Mutating an antibody against a phage tail protein

The starting design is an antibody Fv modelled across the helices of a phage tail protein and a neighbouring loop between two strands. Its heavy-chain CDR-H2 lies along one helix, while CDR-H3 and the light-chain loops gather around the target's loop. All structures and binding effects here are computed, and none has been measured.

Target sequence: MALTEQERAVLLARLDEAREALHQMELGRAEISLSYNGESVTYAAANIGALRQYVRDLEAKLGLRRFARARSRGVIFG

Starting design: VH: EVKLEESGGGLVQPGGSMKLSCVASGFSLSKYDMNWVRQSPEKGLDWVAEILTKRLKGVTHYAESVKGRFTISRDDSKNSVYLQMNNLRPEDTGIYYCTPLSTKDDYWGQGTLVTVSA VL: DVVMTQTPLSLPVSLGDQASISCRSSQSVEDFRGKTHLHWFLQKPGQSPKLLIYKVSNRYSGVPERFSGSGSGTDFTLKISRVEAEDLGVYFCSQRSLASITFGGGTKLEIK

A model of the two together, with the target as the first chain:
Amino acid sequence: MALTEQERAVLLARLDEAREALHQMELGRAEISLSYNGESVTYAAANIGALRQYVRDLEAKLGLRRFARARSRGVIFG
Amino acid sequence: EVKLEESGGGLVQPGGSMKLSCVASGFSLSKYDMNWVRQSPEKGLDWVAEILTKRLKGVTHYAESVKGRFTISRDDSKNSVYLQMNNLRPEDTGIYYCTPLSTKDDYWGQGTLVTVSA
Amino acid sequence: DVVMTQTPLSLPVSLGDQASISCRSSQSVEDFRGKTHLHWFLQKPGQSPKLLIYKVSNRYSGVPERFSGSGSGTDFTLKISRVEAEDLGVYFCSQRSLASITFGGGTKLEIK
């Protein structure tokens, strides 16, 4: 199903927030909490993989892709 | 004590305008996406609009029935959420509630009555 | 938009009875991450709505064990094992999509 303008705006805002959270944790922040549809999820070192997956899920829903380095065209990091 | 208080309702003619306010006390609104939900005997509960947190750039979204006519806004420094309603119609009549619609913190005000009638 | 249909509209009971309320959606309410944002609210006479059950089957804080929720796909059920006087009021289901929230039409639980 194609995203509406309102749906896309919400997903883009959530993606920006999630990417910044991941960046802060990579810089050494011990934990961060994000909200999602009225719920709260706390990320820390033990579950940082879940935050990475959330970023990938948002990117996929928005139709955004990140390719591997230019030398390896056939590998998609999702 | 945690409290949400809606105000600004009243009687208005079709085509008119009205601005509702919602003030929180006992907790910080800045941490919540905030919603307006209305209720009438004919339509029951009817979601109107949501405004996300400042961290989420204050993104807004609206029910189709009010898009283009209503504007939700927030002022975290005043711990308040607002609903500007323009070009009001009889079907907009109802009790308007302010709520985060949170599954962690289920806060609702008592509502403010809006009546749109000739 | 997702249409939420509740049945029955009115449910007369005697105290101590089991009550069962149905909520059906016009399409799946599972989000893109596999989460089902189907919630139930109770509005007692003269009060604002209060959250009762969230994400199909989780009881909100302070909600008695006699309330239970179940369902999947498009069909969801709220059950009250033994109705008490404090349970009377109007029950609403709701769903949340990416940019839209819709409620069912409500079910009034009342004494015969």
């Amino acid at each position: 199903m194609a995203l509406t303008e309102q749906e896309r705006a919400v997903l883009l805002a959530r993606l920006d927030e999630a990417r910044e959270a991941l960046h802060q944790m990579e810089l050494g922040r011990a934990e961060i909490s994000l909200s999602y549809n009225g719920e709260s999820v706390t990320y820390a070192a033990a579950n940082i993989g879940a935050l990475r997956q959330y970023v990938r899920d948002l990117e996929a829903k928005l139709g955004l892709r990140r390719f591997a380095r230019a030398r390896s065209r056939g590998v998609i990091f999702g | 004590e945690v409290k949400l208080e809606e105000s600004g309702g009243g009687l208005v003619q079709p085509g008119g305008s009205m601005k509702l306010s919602c003030v929180a006390s006992g907790f910080s609104l800045s941490k919540y996406d905030m919603n307006w939900v209305r209720q009438s005997p004919e339509k029951g509960l009817d979601w109107v609009a949501e405004i996300l947190t400042k961290r989420l750039k204050g993104v807004t979204h609206y029910a189709e029935s009010v898009k283009g006519r209503f504007t939700i806004s927030r002022d975290d420094s005043k711990n308040s959420v607002y609903l500007q309603m323009n070009n009001l119609r009889p079907e907009d009549t109802g009790i308007y509630y302010c709520t985060p619609l949170s599954t962690k913190d289920d806060y609702w005000g008592q509502g403010t009555l809006v009546t749109v009638s000739a | 938009d997702v249409v939420m249909t509740q049945t029955p509209l009115s449910l007369p009971v005697s105290l101590g009875d089991q009550a069962s309320i149905s909520c059906r959606s016009s399409q799946s309410v599972e989000d893109f991450r596999g989460k089902t944002h189907l919630h139930w609210f109770l509005q007692k006479p003269g009060q604002s709505p209060k959250l009762l059950i969230y994400k199909v089957s989780n009881r909100y804080s302070g909600v008695p064990e006699r309330f239970s929720g179940s369902g999947s796909g498009t069909d969801f059920t709220l059950k009250i094992s033994r109705v008490e006087a404090e349970d009377l009021g109007v029950y609403f289901c709701s769903q949340r999509s990416l940019a839209s929230i819709t409620f069912g039409g409500g079910t009034k639980l009342e004494i015969k």

Numbering is sequential along each chain, not by an antibody scheme. Each mutant is compared with the parent sequence, meaning the best design so far.

What happens with heavy-chain T103Q and light-chain R33F? Thr103 hydrogen-bonds to target Gly38 through both backbone and side chain; Arg33 lies against target Tyr36 and Tyr54 and forms a salt bridge with Asp57. The mutant is inferior by the score. Gln103 keeps only the backbone bond, and Phe33 meets both tyrosines but not Asp57, which may be the costly loss.

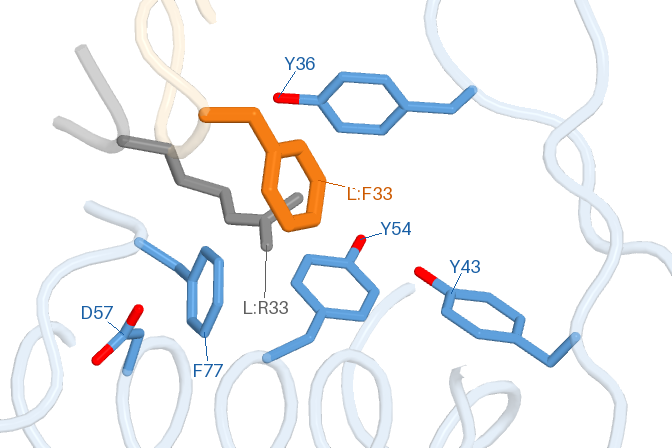
Light-chain R33F near target Tyr36, Tyr54 and Asp57, with the old side chain gray, the new one orange and target residues blue. In every panel, a dashed line is a polar contact in that particular model; the discussion ignores those that don't recur across predictions.

How do heavy-chain T103I and light-chain H37F fare? Thr103 holds target Gly38, and His37, in CDR-L1, touches and hydrogen-bonds to target Asn37. Computed binding goes up sharply, and this becomes the parent sequence. Ile103 keeps the backbone bond and adds contact with target Glu39, while Phe37 spans Tyr36, Asn37 and Glu39. Broader nonpolar coverage of the loop probably helps, though neither mutation can claim the gain alone.

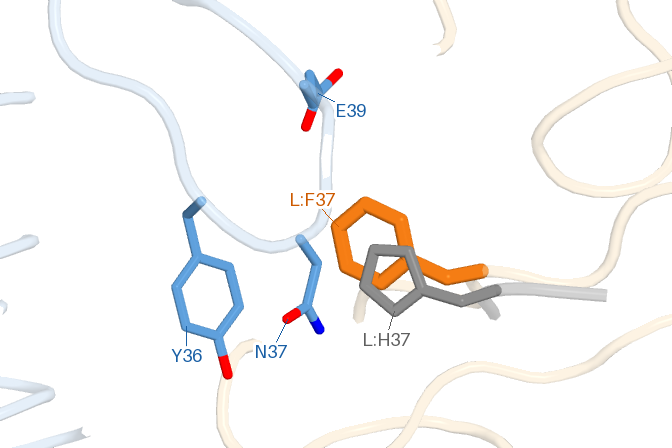
Light-chain H37F beside target Tyr36, Asn37 and Glu39.

What about heavy-chain D33S with light-chain R96K? Asp33 forms a salt bridge with target Arg14, and Arg96, in CDR-L3, touches and hydrogen-bonds to target Asn37. The prediction hardly moves. Ser33 has no lasting contact, and Lys96 still touches Asn37 but sits near the like charge of Arg14. The salt bridge appears dispensable in this pairing.

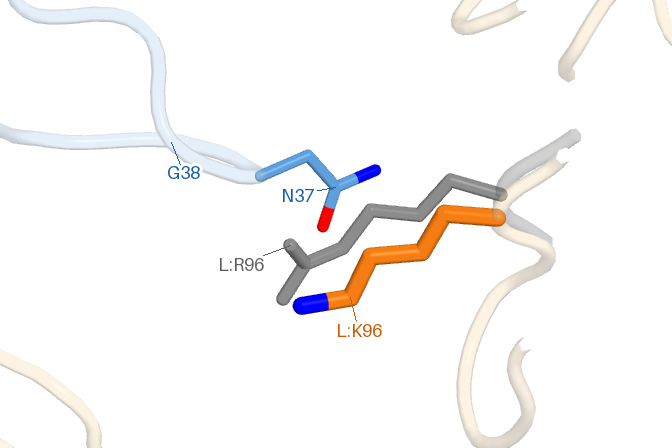
Light-chain R96K beside target Asn37 and Gly38.

Where do heavy-chain I103Y and light-chain R96L lead? Ile103 contacts target Gly38 and Glu39, and Arg96 holds Asn37. The mutant comes out far behind in the prediction. Tyr103 hydrogen-bonds to Glu39 but loses the backbone bond to Gly38, and Leu96 only grazes Asn37. The bulky ring may disturb the backbone pairing with the loop.

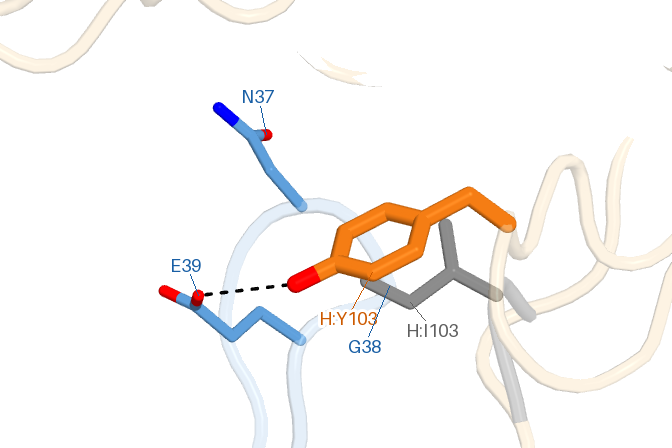
Heavy-chain I103Y beside target Asn37, Gly38 and Glu39.

What follows from heavy-chain L52A/R55I? In the current model these CDR-H2 residues make only glancing contacts, Leu52 with target Val10 and Arg14, and Arg55 with target Glu17, Ser33 and Leu34. Computed binding goes down steeply. Ile55 rests on target Glu17 and Ile32, but Ala52 touches nothing steadily, and heavy-chain Val59 and Lys67 lose the helix. The pair may unsettle the whole CDR-H2 loop.

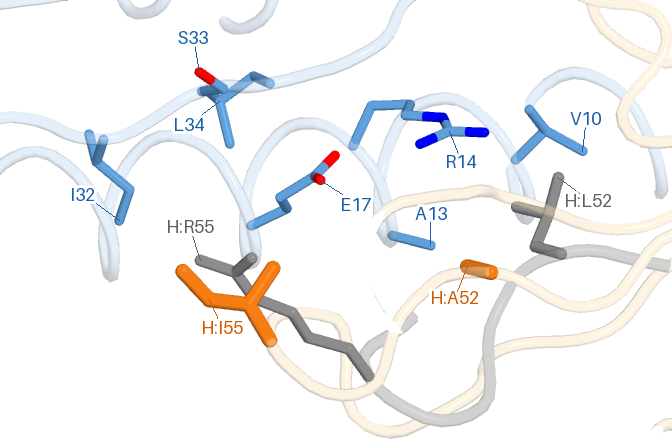
Heavy-chain L52A/R55I near target Val10, Arg14, Glu17 and Ile32.

How does the interface take heavy-chain I103V and light-chain F37L? Ile103 meets target Gly38 and Glu39, and Phe37 covers Tyr36, Asn37 and Glu39. The result is far inferior by the score. Val103 keeps its contacts, whereas Leu37 reaches only Asn37, and light-chain Arg96 loses its hydrogen bond there. Losing the ring's broad face is the likelier cause.

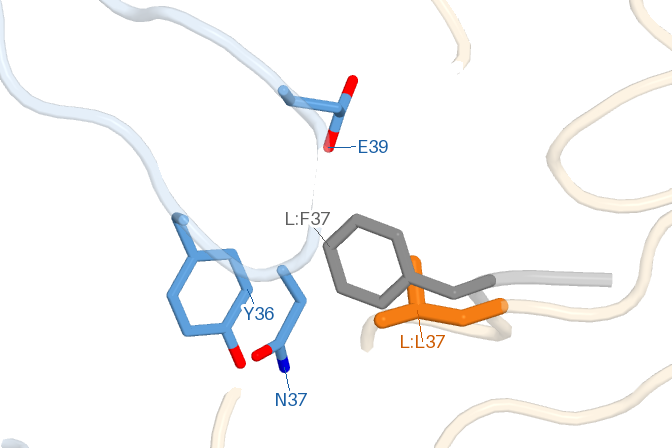
Light-chain F37L beside target Tyr36, Asn37 and Glu39.

What do heavy-chain L52W and light-chain A99Y do? Leu52 brushes target Val10 and Arg14, and Ala99, in CDR-L3, sits against target Gln6 and Glu7. This pair comes out behind in the prediction. Trp52 contacts target Val10, Ala13 and Arg14, and Tyr99 contacts Glu7 and Leu11, but heavy-chain Leu56 and Val59 lose some helix contacts. The large rings seem to displace existing packing.

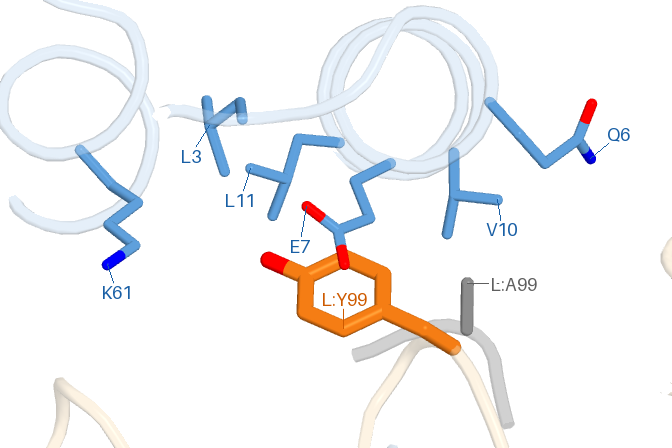
Light-chain A99Y near target Gln6, Glu7 and Leu11.

What comes of heavy-chain K104D and light-chain R33M? Lys104, in CDR-H3, only skims target Gly38, and Arg33 now lies against target Tyr36, Tyr54 and Asp57 with no salt bridge. Computed binding goes up, making this the parent sequence. Asp104 hydrogen-bonds to the backbone of target Ser40, and the flexible Met33 keeps all three contacts. The added bond may explain the gain, and light-chain position 33 apparently needs no charge.

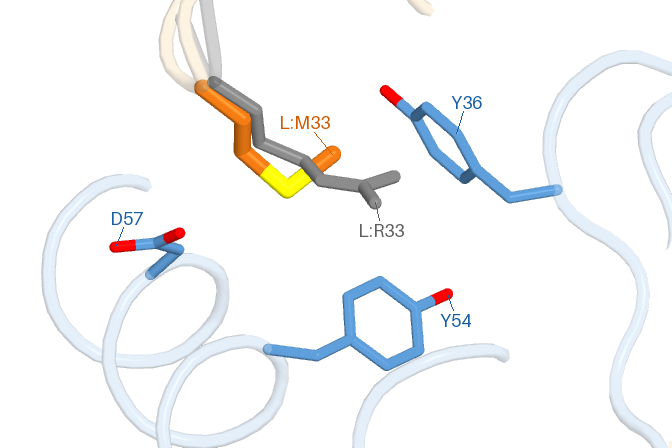
Light-chain R33M beside target Tyr36, Tyr54 and Asp57.

How do heavy-chain V59Y and light-chain R96N compare? Val59 rests on target Ala9 and Val10; Arg96 holds target Asn37 but lies near the positive Arg14. The mutant is about level by the score. Tyr59 adds target Gln6, and Asn96 bonds to Asn37 through its backbone. Heavy-chain Arg55, His61 and Tyr62 each lose a contact, so gains and losses may cancel.

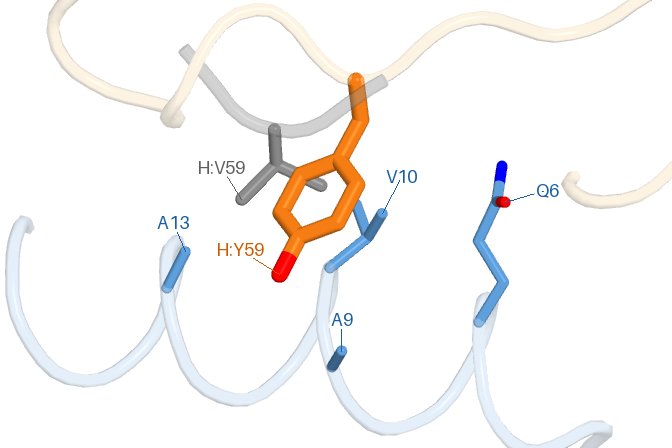
Heavy-chain V59Y beside target Gln6, Ala9 and Val10.

And light-chain F32Y/R96S? Phe32, in CDR-L1, nestles among target Leu11, Asp57, Leu58 and Lys61, while Arg96 holds Asn37. Here the mutant is inferior by the score. Tyr32 keeps only Asp57 and Lys61, and Ser96 makes just a backbone bond to Asn37. The added hydroxyl may be a poor match for the site formed by the two leucines.

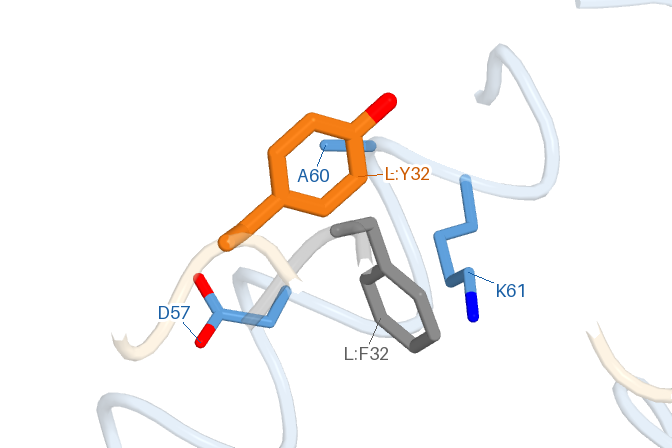
Light-chain F32Y near target Asp57, Ala60 and Lys61, with the old binder laid onto the new pose.

What is the effect of heavy-chain R55G and light-chain R96Q? Arg55 now forms a salt bridge with target Glu17 and bonds to the backbone of target Ser33; Arg96 holds Asn37. Computed binding stays about the same. Gly55 makes no steady contact, while Gln96 touches Asn37 and bonds to it through its backbone. Neither arginine seems essential.

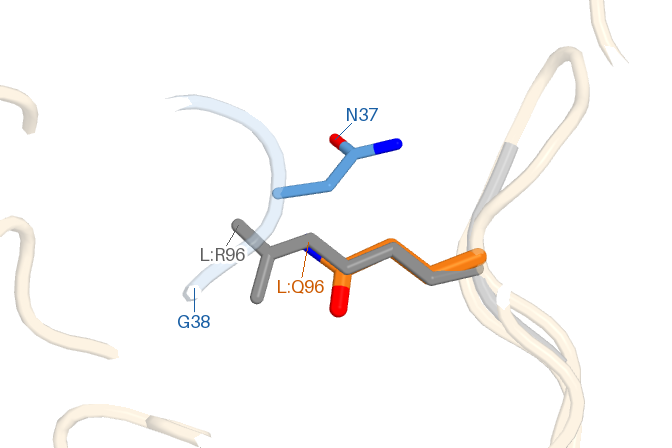
Light-chain R96Q beside target Asn37 and Gly38.

What happens with light-chain F32Y/K55E? Phe32 occupies its site by target Leu11 and Leu58, and Lys55, in CDR-L2, forms a salt bridge with target Glu39. The prediction puts this mutant far behind. Tyr32 contacts target Tyr54, Asp57 and Leu58 but again misses Leu11, and Glu55 faces Glu39 with a like charge. Repulsion probably adds to a poorer fit of the ring.

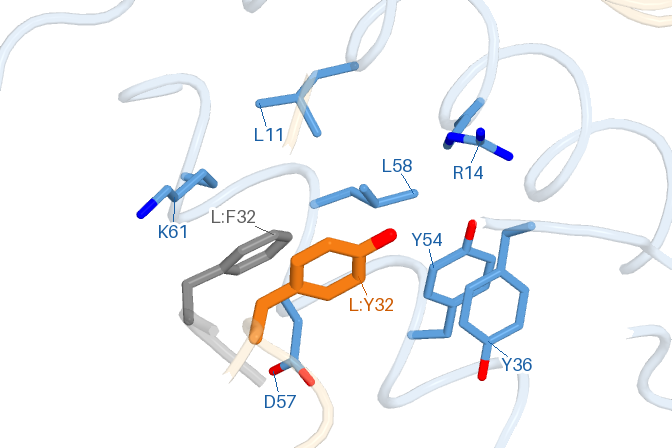
Light-chain F32Y among target Leu11, Tyr54, Asp57, Leu58 and Lys61.

How do heavy-chain D33Q and light-chain F37S perform? Asp33 pairs with target Arg14, and Phe37 lies on target Tyr36 and Asn37. Computed binding goes down by a wide margin. Gln33 still hydrogen-bonds to Arg14, but Ser37 makes no stable contact, and light-chain Lys35 loses a salt bridge to target Glu39. Since the mutant with D33S held level, the missing ring is the stronger suspect.

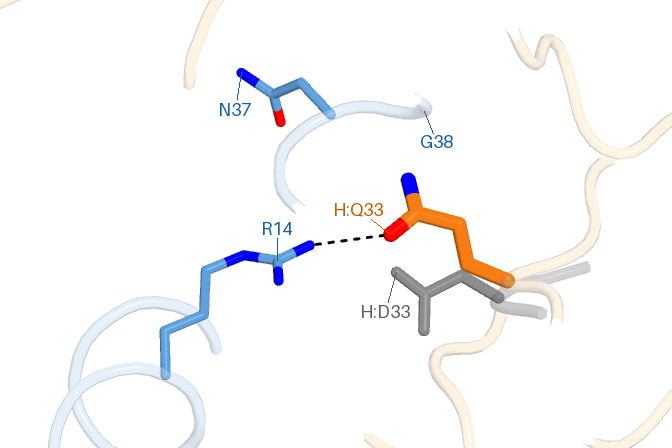
Heavy-chain D33Q with target Arg14, Asn37 and Gly38.

What about light-chain S97G/I101V, both in CDR-L3? Ser97 only brushes target Asn37, and Ile101 has no steady target contact. The mutant is superior by the score and becomes the parent sequence. Gly97 bonds to Asn37 through its backbone, Val101 stays clear of the target, and light-chain Arg96 no longer crowds target Arg14. Glycine's flexibility may let the loop settle, though Val101 could contribute indirectly.

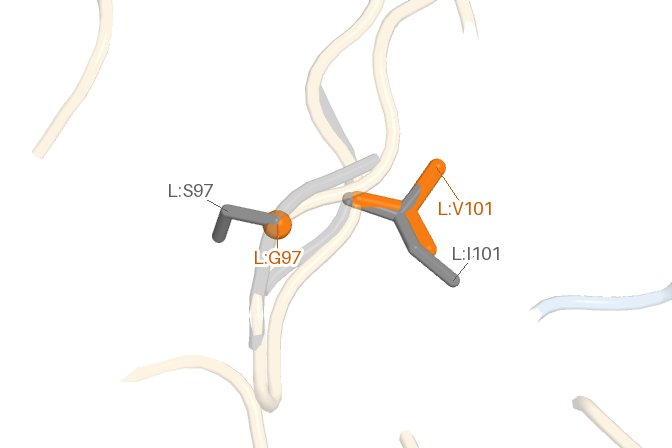
Light-chain S97G/I101V, with no target residue close enough to be drawn.

Where does heavy-chain R55S/D104E land? Arg55 engages target Glu17 and Ser33, and Asp104 bonds to the backbone of target Ser40. It comes out about even in the prediction. Ser55 touches and hydrogen-bonds to Glu17, while Glu104 keeps the Ser40 bond and rests on target Glu39 and Ser40. Either acid appears able to do this job.

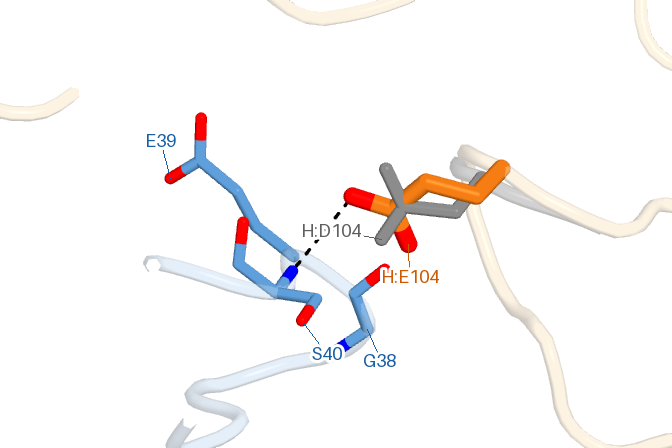
Heavy-chain D104E beside target Gly38, Glu39 and Ser40.

The best design carries heavy-chain T103I/K104D and light-chain R33M/H37F/S97G/I101V. It is far ahead of the start in the prediction, with a confidently modelled interface.

Final design: VH: EVKLEESGGGLVQPGGSMKLSCVASGFSLSKYDMNWVRQSPEKGLDWVAEILTKRLKGVTHYAESVKGRFTISRDDSKNSVYLQMNNLRPEDTGIYYCTPLSIDDDYWGQGTLVTVSA VL: DVVMTQTPLSLPVSLGDQASISCRSSQSVEDFMGKTFLHWFLQKPGQSPKLLIYKVSNRYSGVPERFSGSGSGTDFTLKISRVEAEDLGVYFCSQRGLASVTFGGGTKLEIK

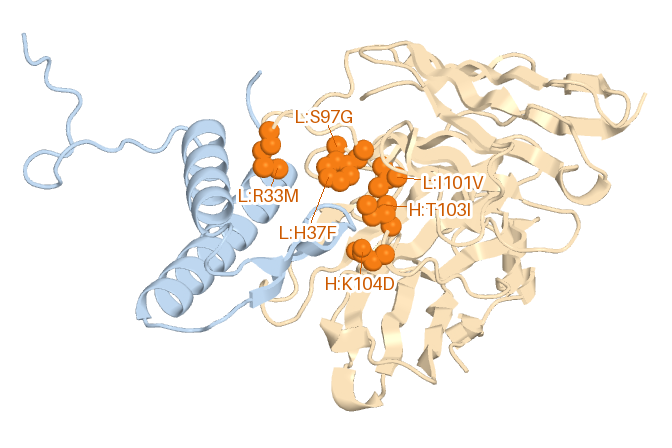
The final complex, with the target pale blue, the binder pale orange and side chains that differ from the start as orange spheres.

The predictions favor a close grip on the target from Tyr36 to Ser40. That means an aromatic ring at light-chain 37, isoleucine at heavy-chain 103 with its backbone bonded to Gly38, an acid at heavy-chain 104, glycine at light-chain 97, and a positive light-chain 55 facing Glu39. On the helices, they favor phenylalanine at light-chain 32, flexible methionine at light-chain 33, and undisturbed packing by heavy-chain Leu52, Leu56 and Val59. Heavy-chain 33 and 55 and light-chain 96 appear more tolerant.

The predictions disfavor smaller side chains at light-chain 37, an acid at light-chain 55, tyrosine at light-chain 32 or heavy-chain 103, and large rings together at heavy-chain 52 and light-chain 99. Because the mutations came in pairs, each single-position preference remains an inference.